How do you cover a patch of aromatic and aliphatic side chains without stranding the charged and polar groups mixed in among them? That was the problem posed by this site on endoribonuclease YbeY from Bartonella bacilliformis, which spans a helix, several strands and their loops. All structures and outcomes here were computed, with effects on binding predicted from scores of modelled interfaces rather than measured.

Target sequence: MISINMTIENAEWGDEKILYTITEKALIATIDRLSLTQVTSELSLLFTNNMRMAQINTQWRNKNKPTNVLSFPAFPLKAGQNPGPMLGDIVLARETIVYEAEEEGKSFHDHLTHMIVHGILHLLGYDHETDDEAYQMEELEKEILQKIAIKNPYTELL

Starting minibinder, 75 residues: MSLSIEELREIVQRLSIEDAREFLRAYREEFRRAGYQVILTPSEEEVPGYERAAVLIFDKDAVYKYTVERPIDAQ

This is the structural model for those sequences.
């Protein structure tokens, strides 16, 4: 069981229950694909904005610009290792994610789900610094997202 | 009741990185009520012979970062 902790800094993110459902679906699909269903851990997310992300990016990467998602692992994992009692933190910038969804012709829901899956894979030690790593990570993302898109795109409408 | 950012830093400096991680997890709600959030993550810069972590602190106005390091046994 991996518990989800969320902090929402901006009202524009909308209903917390919807964000939790998106996050939970992304998490379950990811841990199922990686055979981590027996793990007990925690995942923390910060739903924030471009201004805050730029501040974080300045301190962390020495770059004063926003990015869509940042991941801060709790432990120095390599892909395939068992996670510890905390995965770590994922920070999400709303305006950048909205912009990217519009540019790519994706729904905000689908693009946000992709960003959360991407962030979780980073916490689990996957990276895309080399071409081989990028290919592996992208293939996992595609497999995971296909499962989510097939299951229930309209659950929040009930 | 509420910890200042400097008091938090002083506490973390006295702990192992493992104990600091657990302390920060256990007091996450207290920090949130005090108006800030704390992330501890492995440092990207490796220093041989040391375990290193970055601590990021988020208050309403700014993000602060500092590094903690602890010696590890020689291999």
């Amino acid at each position: 069981m991996i518990s989800i902790n969320m902090t929402i800094e901006n009202a524009e993110w909308g209903d917390e229950k919807i964000l939790y459902t998106i996050t939970e679906k992304a998490l379950i699909a990811t841990i199922d694909r990686l055979s981590l269903t027996q793990v007990t851990s925690e995942l923390s997310l910060l739903f924030t904005n471009n201004m805050r992300m730029a501040q974080i990016n300045t301190q962390w990467r020495n770059k004063n610009k926003p990015t869509n998602v940042l991941s801060f692992p709790a432990f120095p994992l390599k892909a395939g290792q068992n996670p510890g009692p905390m995965l770590g933190d994922i920070v999400l910038a709303r305006e950048t994610i909205v912009y990217e969804a519009e540019e790519e012709g994706k729904s905000f829901h689908d693009h946000l789900t992709h960003m959360i899956v991407h962030g979780i894979l980073h916490l689990l030690g996957y990276d895309h610094e080399t071409d081989d790593e990028a290919y592996q990570m992208e293939e996992l993302e595609k497999e995971i997202l296909q499962k989510i898109a097939i299951k229930n795109p309209y659950t929040e409408l009930l | 009741m509420s910890l200042s950012i400097e008091e938090l830093r002083e506490i973390v400096q006295r702990l192992s990185i493992e104990d600091a991680r657990e302390f920060l997890r256990a007091y996450r709600e207290e920090f949130r009520r005090a108006g800030y959030q704390v992330i501890l993550t492995p440092s990207e810069e490796e220093v041989p012979g040391y375990e290193r972590a970055a601590v990021l602190i988020f208050d309403k106005d700014a993000v602060y970062k500092y590094t903690v390091e602890r010696p590890i046994d020689a291999q």

The binder laid its three strands against the target's Ile56, Trp60 and Phe72, while its second helix reached toward the target's Glu42 and Met86. Mutations always refer to the binder, and each variant was compared with the reference, meaning the best design up to that point.

The first variant, Arg25Asn with Val63Phe, scored below the starting design. On the second helix, Arg25 had formed a salt bridge with the target's Glu42 and lain against Met86, whereas the shorter Asn hardly reached either. On the third strand, Phe63 kept contact with the target's Ile56 and Gln59 but lost Gln55 and the backbone hydrogen bond to Gln59. Either mutation could have been responsible.

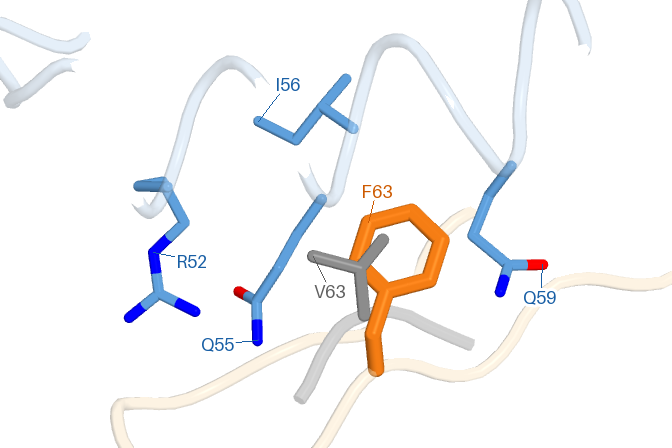
Val63Phe beside the target's Gln55, Ile56 and Gln59, with the old side chain in gray, the new one in orange and target residues in blue. These views use one predicted model apiece and draw its polar contacts as dashes; a bond that most other predictions lack is treated as absent in the text.

Ala54Ser, on the second strand, left the score about level. Ser rested against the target's Trp60 as Ala had, so a small polar side chain seemed acceptable there. The reference was kept.

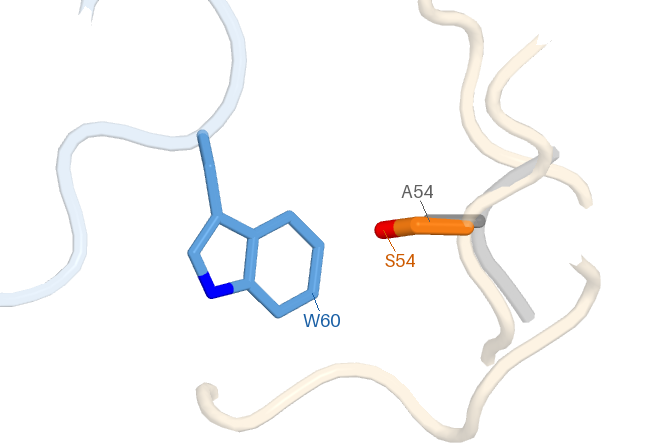
Ala54Ser next to the target's Trp60.

With Arg25Asn and Ile39Tyr together, binding became far less likely, by the model. Ile39, on the first strand, had sat against the target's Phe72 and Asp89. The variant could not be placed reliably, so its new contacts were unknown and the blame could not be divided.

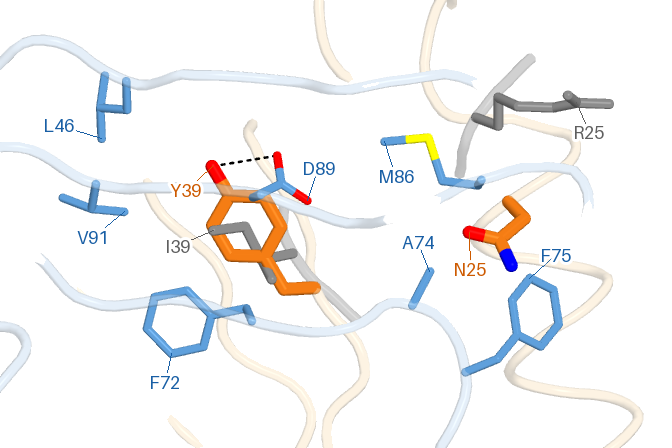
Ile39Tyr and Arg25Asn with the target's Phe72, Met86 and Asp89.

Phe58Tyr scored below the reference. At this second-strand position, Phe had touched the target's Leu46, Arg52 and Ile56, but Tyr retained only Leu46. The added hydroxyl may have suited this largely hydrophobic spot poorly and shifted the ring away from Ile56.

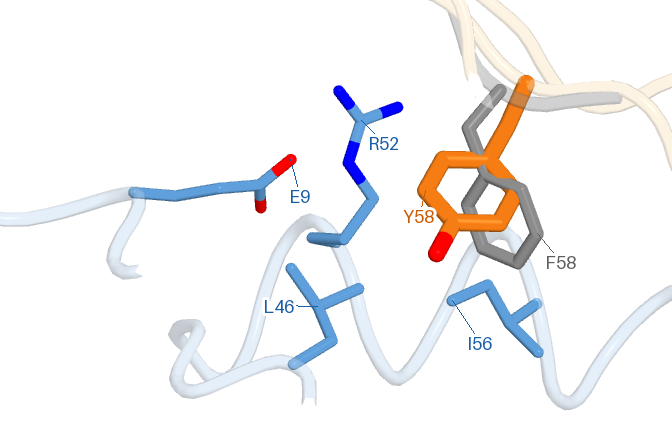
Phe58Tyr among the target's Leu46, Arg52 and Ile56.

Combining Arg28Lys with Leu56Ser put the score far below the reference, with no dependable binding geometry. Arg28, on the second helix, had contacted the target's Asn5 and paired with Glu42, while Leu56, on the second strand, had nestled against Trp60 and Phe72. Ser offers aromatic rings much less surface than Leu, a plausible cost, although the Lys could also have mattered.

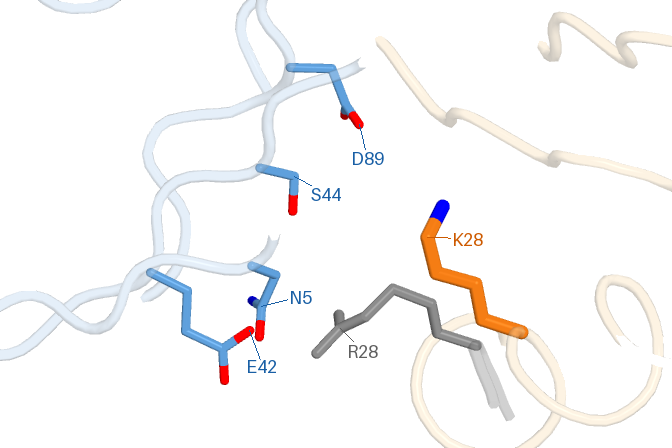
Arg28Lys near the target's Asn5 and Glu42, with the variant laid onto the earlier design's pose.

Phe58Ile made the design more likely to bind, by the model, and became the reference. Ile kept the contact with the target's Ile56 while giving up Leu46 and Arg52. Elsewhere, the binder's Arg32 gained a hydrogen bond to the target's Thr7, and those to Glu9 and Gln55 disappeared. The contacts alone did not explain the gain, but a compact, branched hydrophobe may have fitted better than either ring.

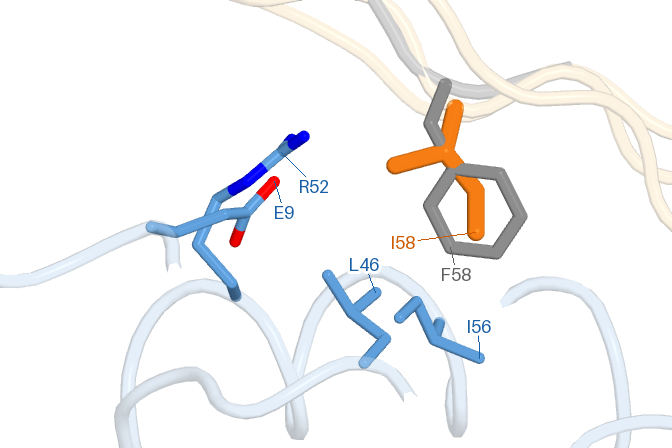
Phe58Ile with the target's Leu46, Arg52 and Ile56.

Ile39Tyr on its own scored far below the new reference, again without a trustworthy placement. This mutation was therefore sufficient to disrupt the modelled complex. The space beside the target's Phe72 and Asp89 probably could not accommodate a long, rigid phenol.

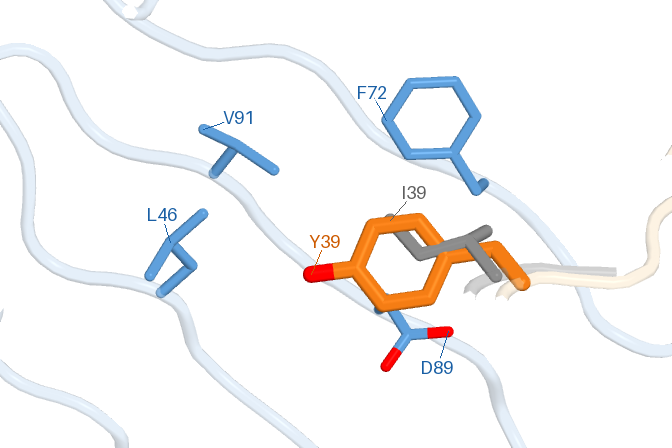
Ile39Tyr beside the target's Leu46, Phe72, Asp89 and Val91.

The variant carrying Gln37Thr and Glu44Gln scored above the reference and replaced it. On the first strand, Gln37 had hydrogen bonded to the target's Thr7, whereas Thr only grazed Thr7 and Leu46. In the loop after that strand, Gln44 traded the salt bridge with the target's Arg61 for a hydrogen bond to the backbone of Trp60, while still lying against that residue. An amide can donate to a backbone carbonyl, which a carboxylate cannot. The binder's Ile58 also picked up Leu46, and its Lys65 bonded to the backbone of the target's Gln59. Neither mutation was tested alone, so the credit belonged to the pair.

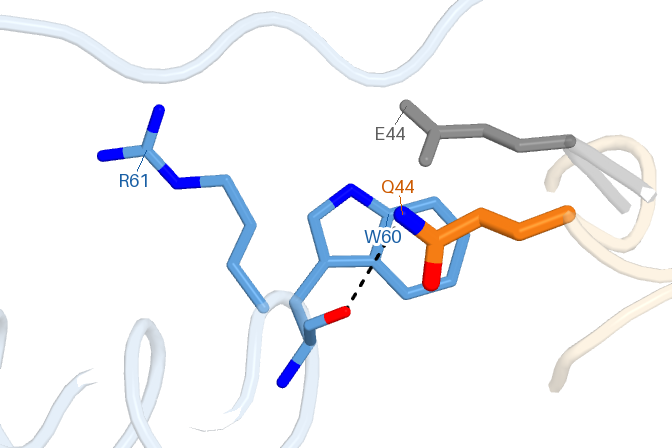
Glu44Gln next to the target's Trp60 and Arg61.

Thr41Val plus Val63Thr was far less likely to bind, by the model, and yielded no reliable complex. Both swaps roughly preserved shape while changing polarity. Thr41, on the first strand, had touched the target's Trp60 and Phe72 and hydrogen bonded to the backbone of Pro73, and Val has no hydroxyl to offer. Thr63, conversely, added one where Val had met the target's Ile56. Either mismatch might explain the drop.

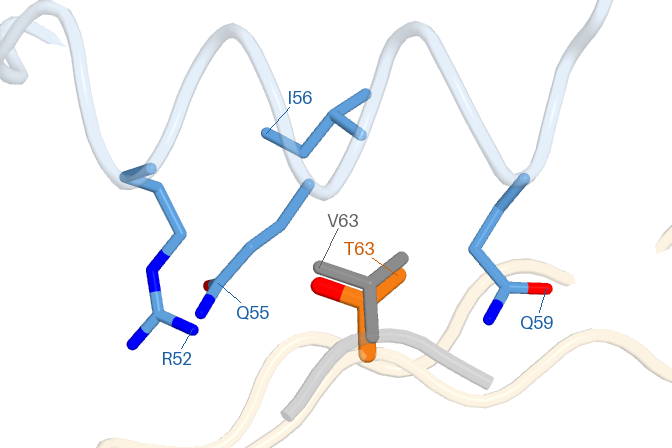
Val63Thr with the target's Gln55, Ile56 and Gln59.

Arg28Leu sent the score far below the reference. By this stage Arg28's only steady contact was the target's Asn5, and Leu held none. The binder's Gln44 and Lys65 also lost their hydrogen bonds to the target backbone, and Ile58 left Leu46. Such distant effects suggested that the long, charged side chain helped set the position of the whole binder.

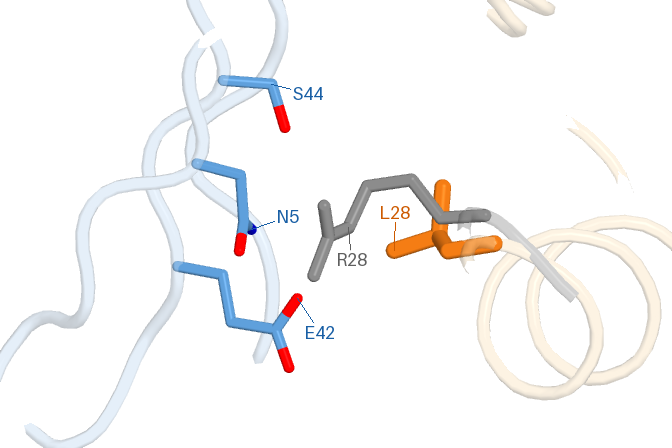
Arg28Leu near the target's Asn5, Glu42 and Ser44.

Arg33Glu, farther along the second helix, made no appreciable difference to the score and was not kept. Neither side chain held a lasting contact with the target, which probably explains why reversing the charge was tolerated.

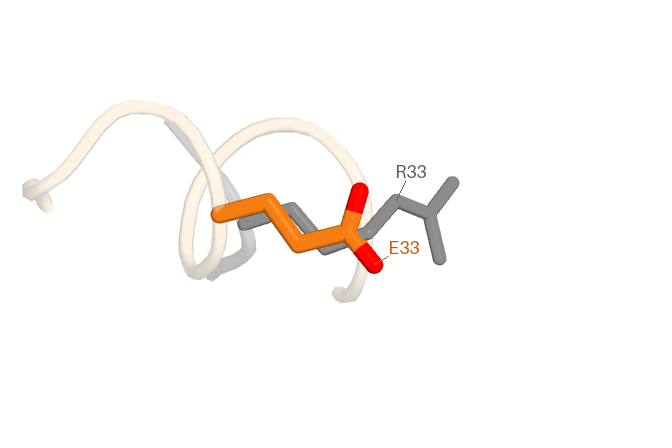
Arg33Glu, with no target residue close enough to be drawn.

Ser4Thr with Arg32Lys was about as likely to bind as the reference, by the model. Loop position 4 stayed out of the interface. On the second helix, Arg32 had only brushed the target's Met6 and Thr7, and Lys formed a hydrogen bond to the Met6 backbone. That bond brought no evident net benefit, and the reference stood.

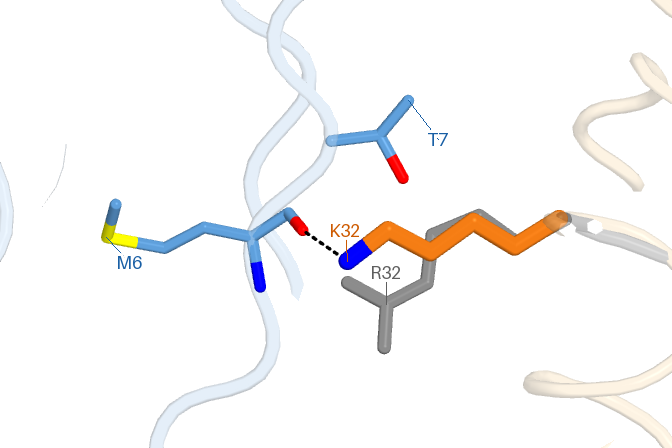
Arg32Lys beside the target's Met6 and Thr7.

Next came Arg25Gly with Lys65Tyr, which scored far below the reference. Gly gave up the contacts with the target's Glu42 and Met86, and the binder's Arg21 also slipped off Met86. On the third strand, Tyr65 still lay against the target's Gln59 and Trp60 but lacked Lys's hydrogen bond to the Gln59 backbone. Gly also tends to destabilize helices, so several causes were possible.

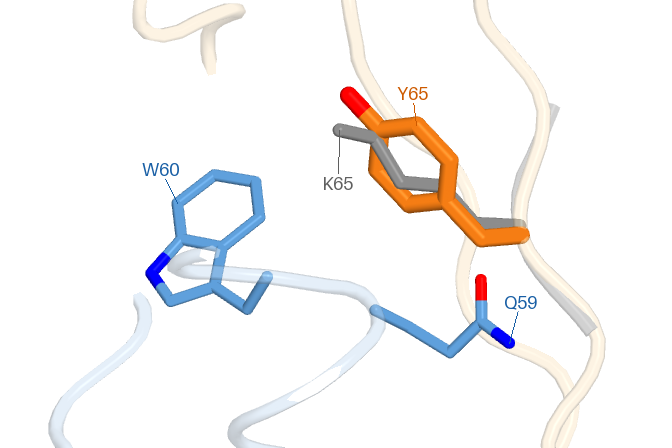
Lys65Tyr with the target's Gln59 and Trp60.

For Arg25Ala with Arg28Asn, the model rated binding far less likely. Neither shorter side chain maintained contact, so these positions no longer engaged the target's Glu42, Met86 or Asn5. The hydrogen bonds from the binder's Gln44 and Lys65 vanished too, echoing Arg28Leu, though the share due to each mutation was unresolved.

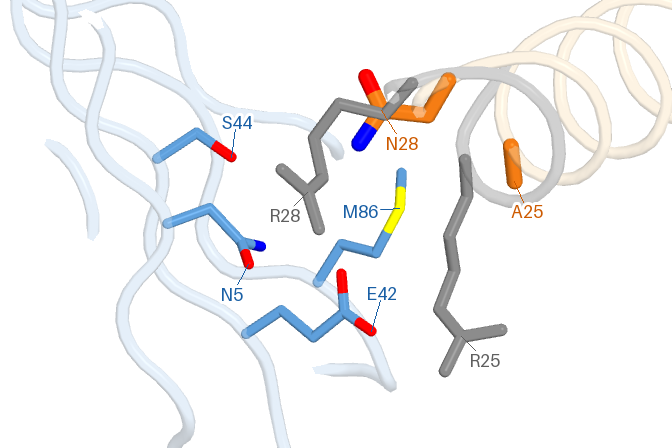
Arg25Ala and Arg28Asn near the target's Asn5, Glu42 and Met86.

Thr41Tyr and Pro42Met, both on the first strand, together scored far below the reference. Tyr kept the target's Phe72 but lost Trp60 and the hydrogen bond to Pro73. Met preserved Pro's contacts with the target's Phe75 and Pro76 and added a backbone-to-backbone bond with Pro73. Meanwhile, the binder's Gln44 and Ala54 both came away from Trp60, and uncovering that indole may have been the main cost.

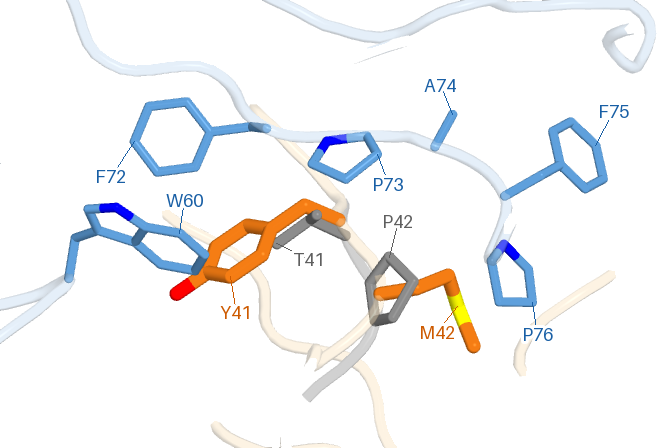
Pro42Met and Thr41Tyr with the target's Trp60, Phe72, Pro73, Phe75 and Pro76.

Ala62Gly, in the loop before the third strand, scored on a par with the reference and was not adopted. Ala had only skimmed the target's Arg52, and Gly skimmed Arg52 and Gln55, so the methyl group apparently contributed little.

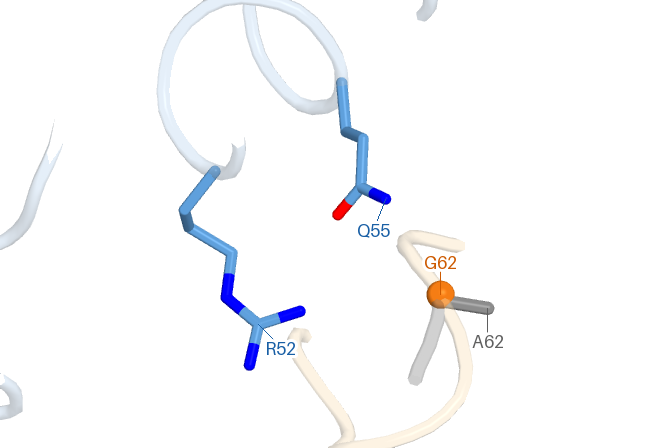
Ala62Gly near the target's Arg52 and Gln55.

Arg25Trp left the predicted likelihood of binding essentially unchanged, and the reference stayed. Trp replaced the salt bridge to the target's Glu42 with a hydrogen bond, kept Met86, and extended to Ser44 and Gly88. A positive charge was evidently dispensable here, perhaps because the indole supplied both reach and a hydrogen bond donor.

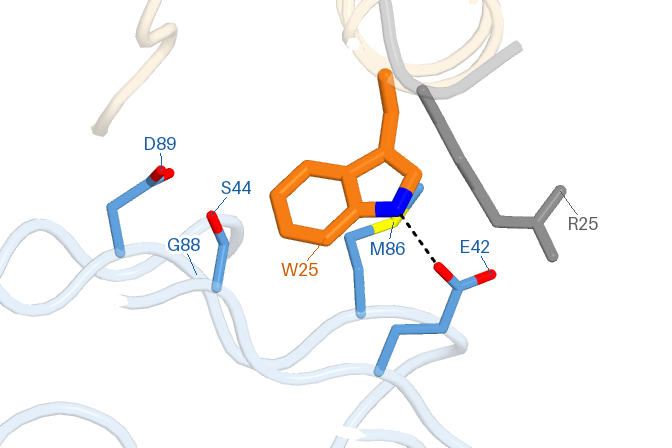
Arg25Trp among the target's Glu42, Ser44, Met86 and Gly88.

The best design overall carried Phe58Ile, Gln37Thr and Glu44Gln. It scored far above the start, and its interface was predicted with confidence.

Final sequence: MSLSIEELREIVQRLSIEDAREFLRAYREEFRRAGYTVILTPSQEEVPGYERAAVLIIDKDAVYKYTVERPIDAQ

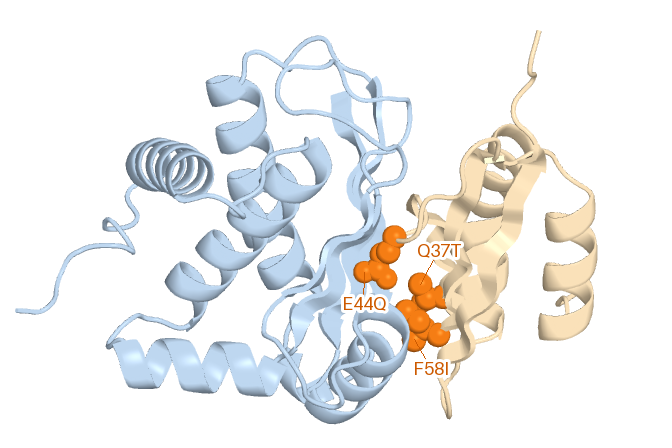
The final complex, with the target in pale blue, the binder in pale orange and the side chains that differ from the start as orange spheres.

Taken together, the predictions favored covering the target's Trp60, Phe72 and Ile56 with modestly sized side chains. In the binder, that meant Ile39, Leu56 and Val63, Ile rather than an aromatic at 58, Ala or Ser at 54, and Thr41 bonding to the target's Pro73 backbone. Around that core, the best model had the binder's Gln44 and Lys65 hydrogen bonded to the target backbone at Trp60 and Gln59, and Pro42 against the target's Phe75 and Pro76. The evidence for 41, 42, 44, 56, 63 and 65 came only from paired mutations and was correspondingly less certain.

On the second helix, the predictions favored keeping Arg28 and giving position 25 a large hydrogen bond donor, Arg or Trp, able to reach the target's Glu42 and Met86. The clearest things to avoid were Tyr at 39 or 58 and Leu at 28, and every variant with a short side chain at 25 also scored lower, though always alongside another mutation. Binder positions 4, 32, 33 and 62 tolerated the changes tried but offered no predicted gain.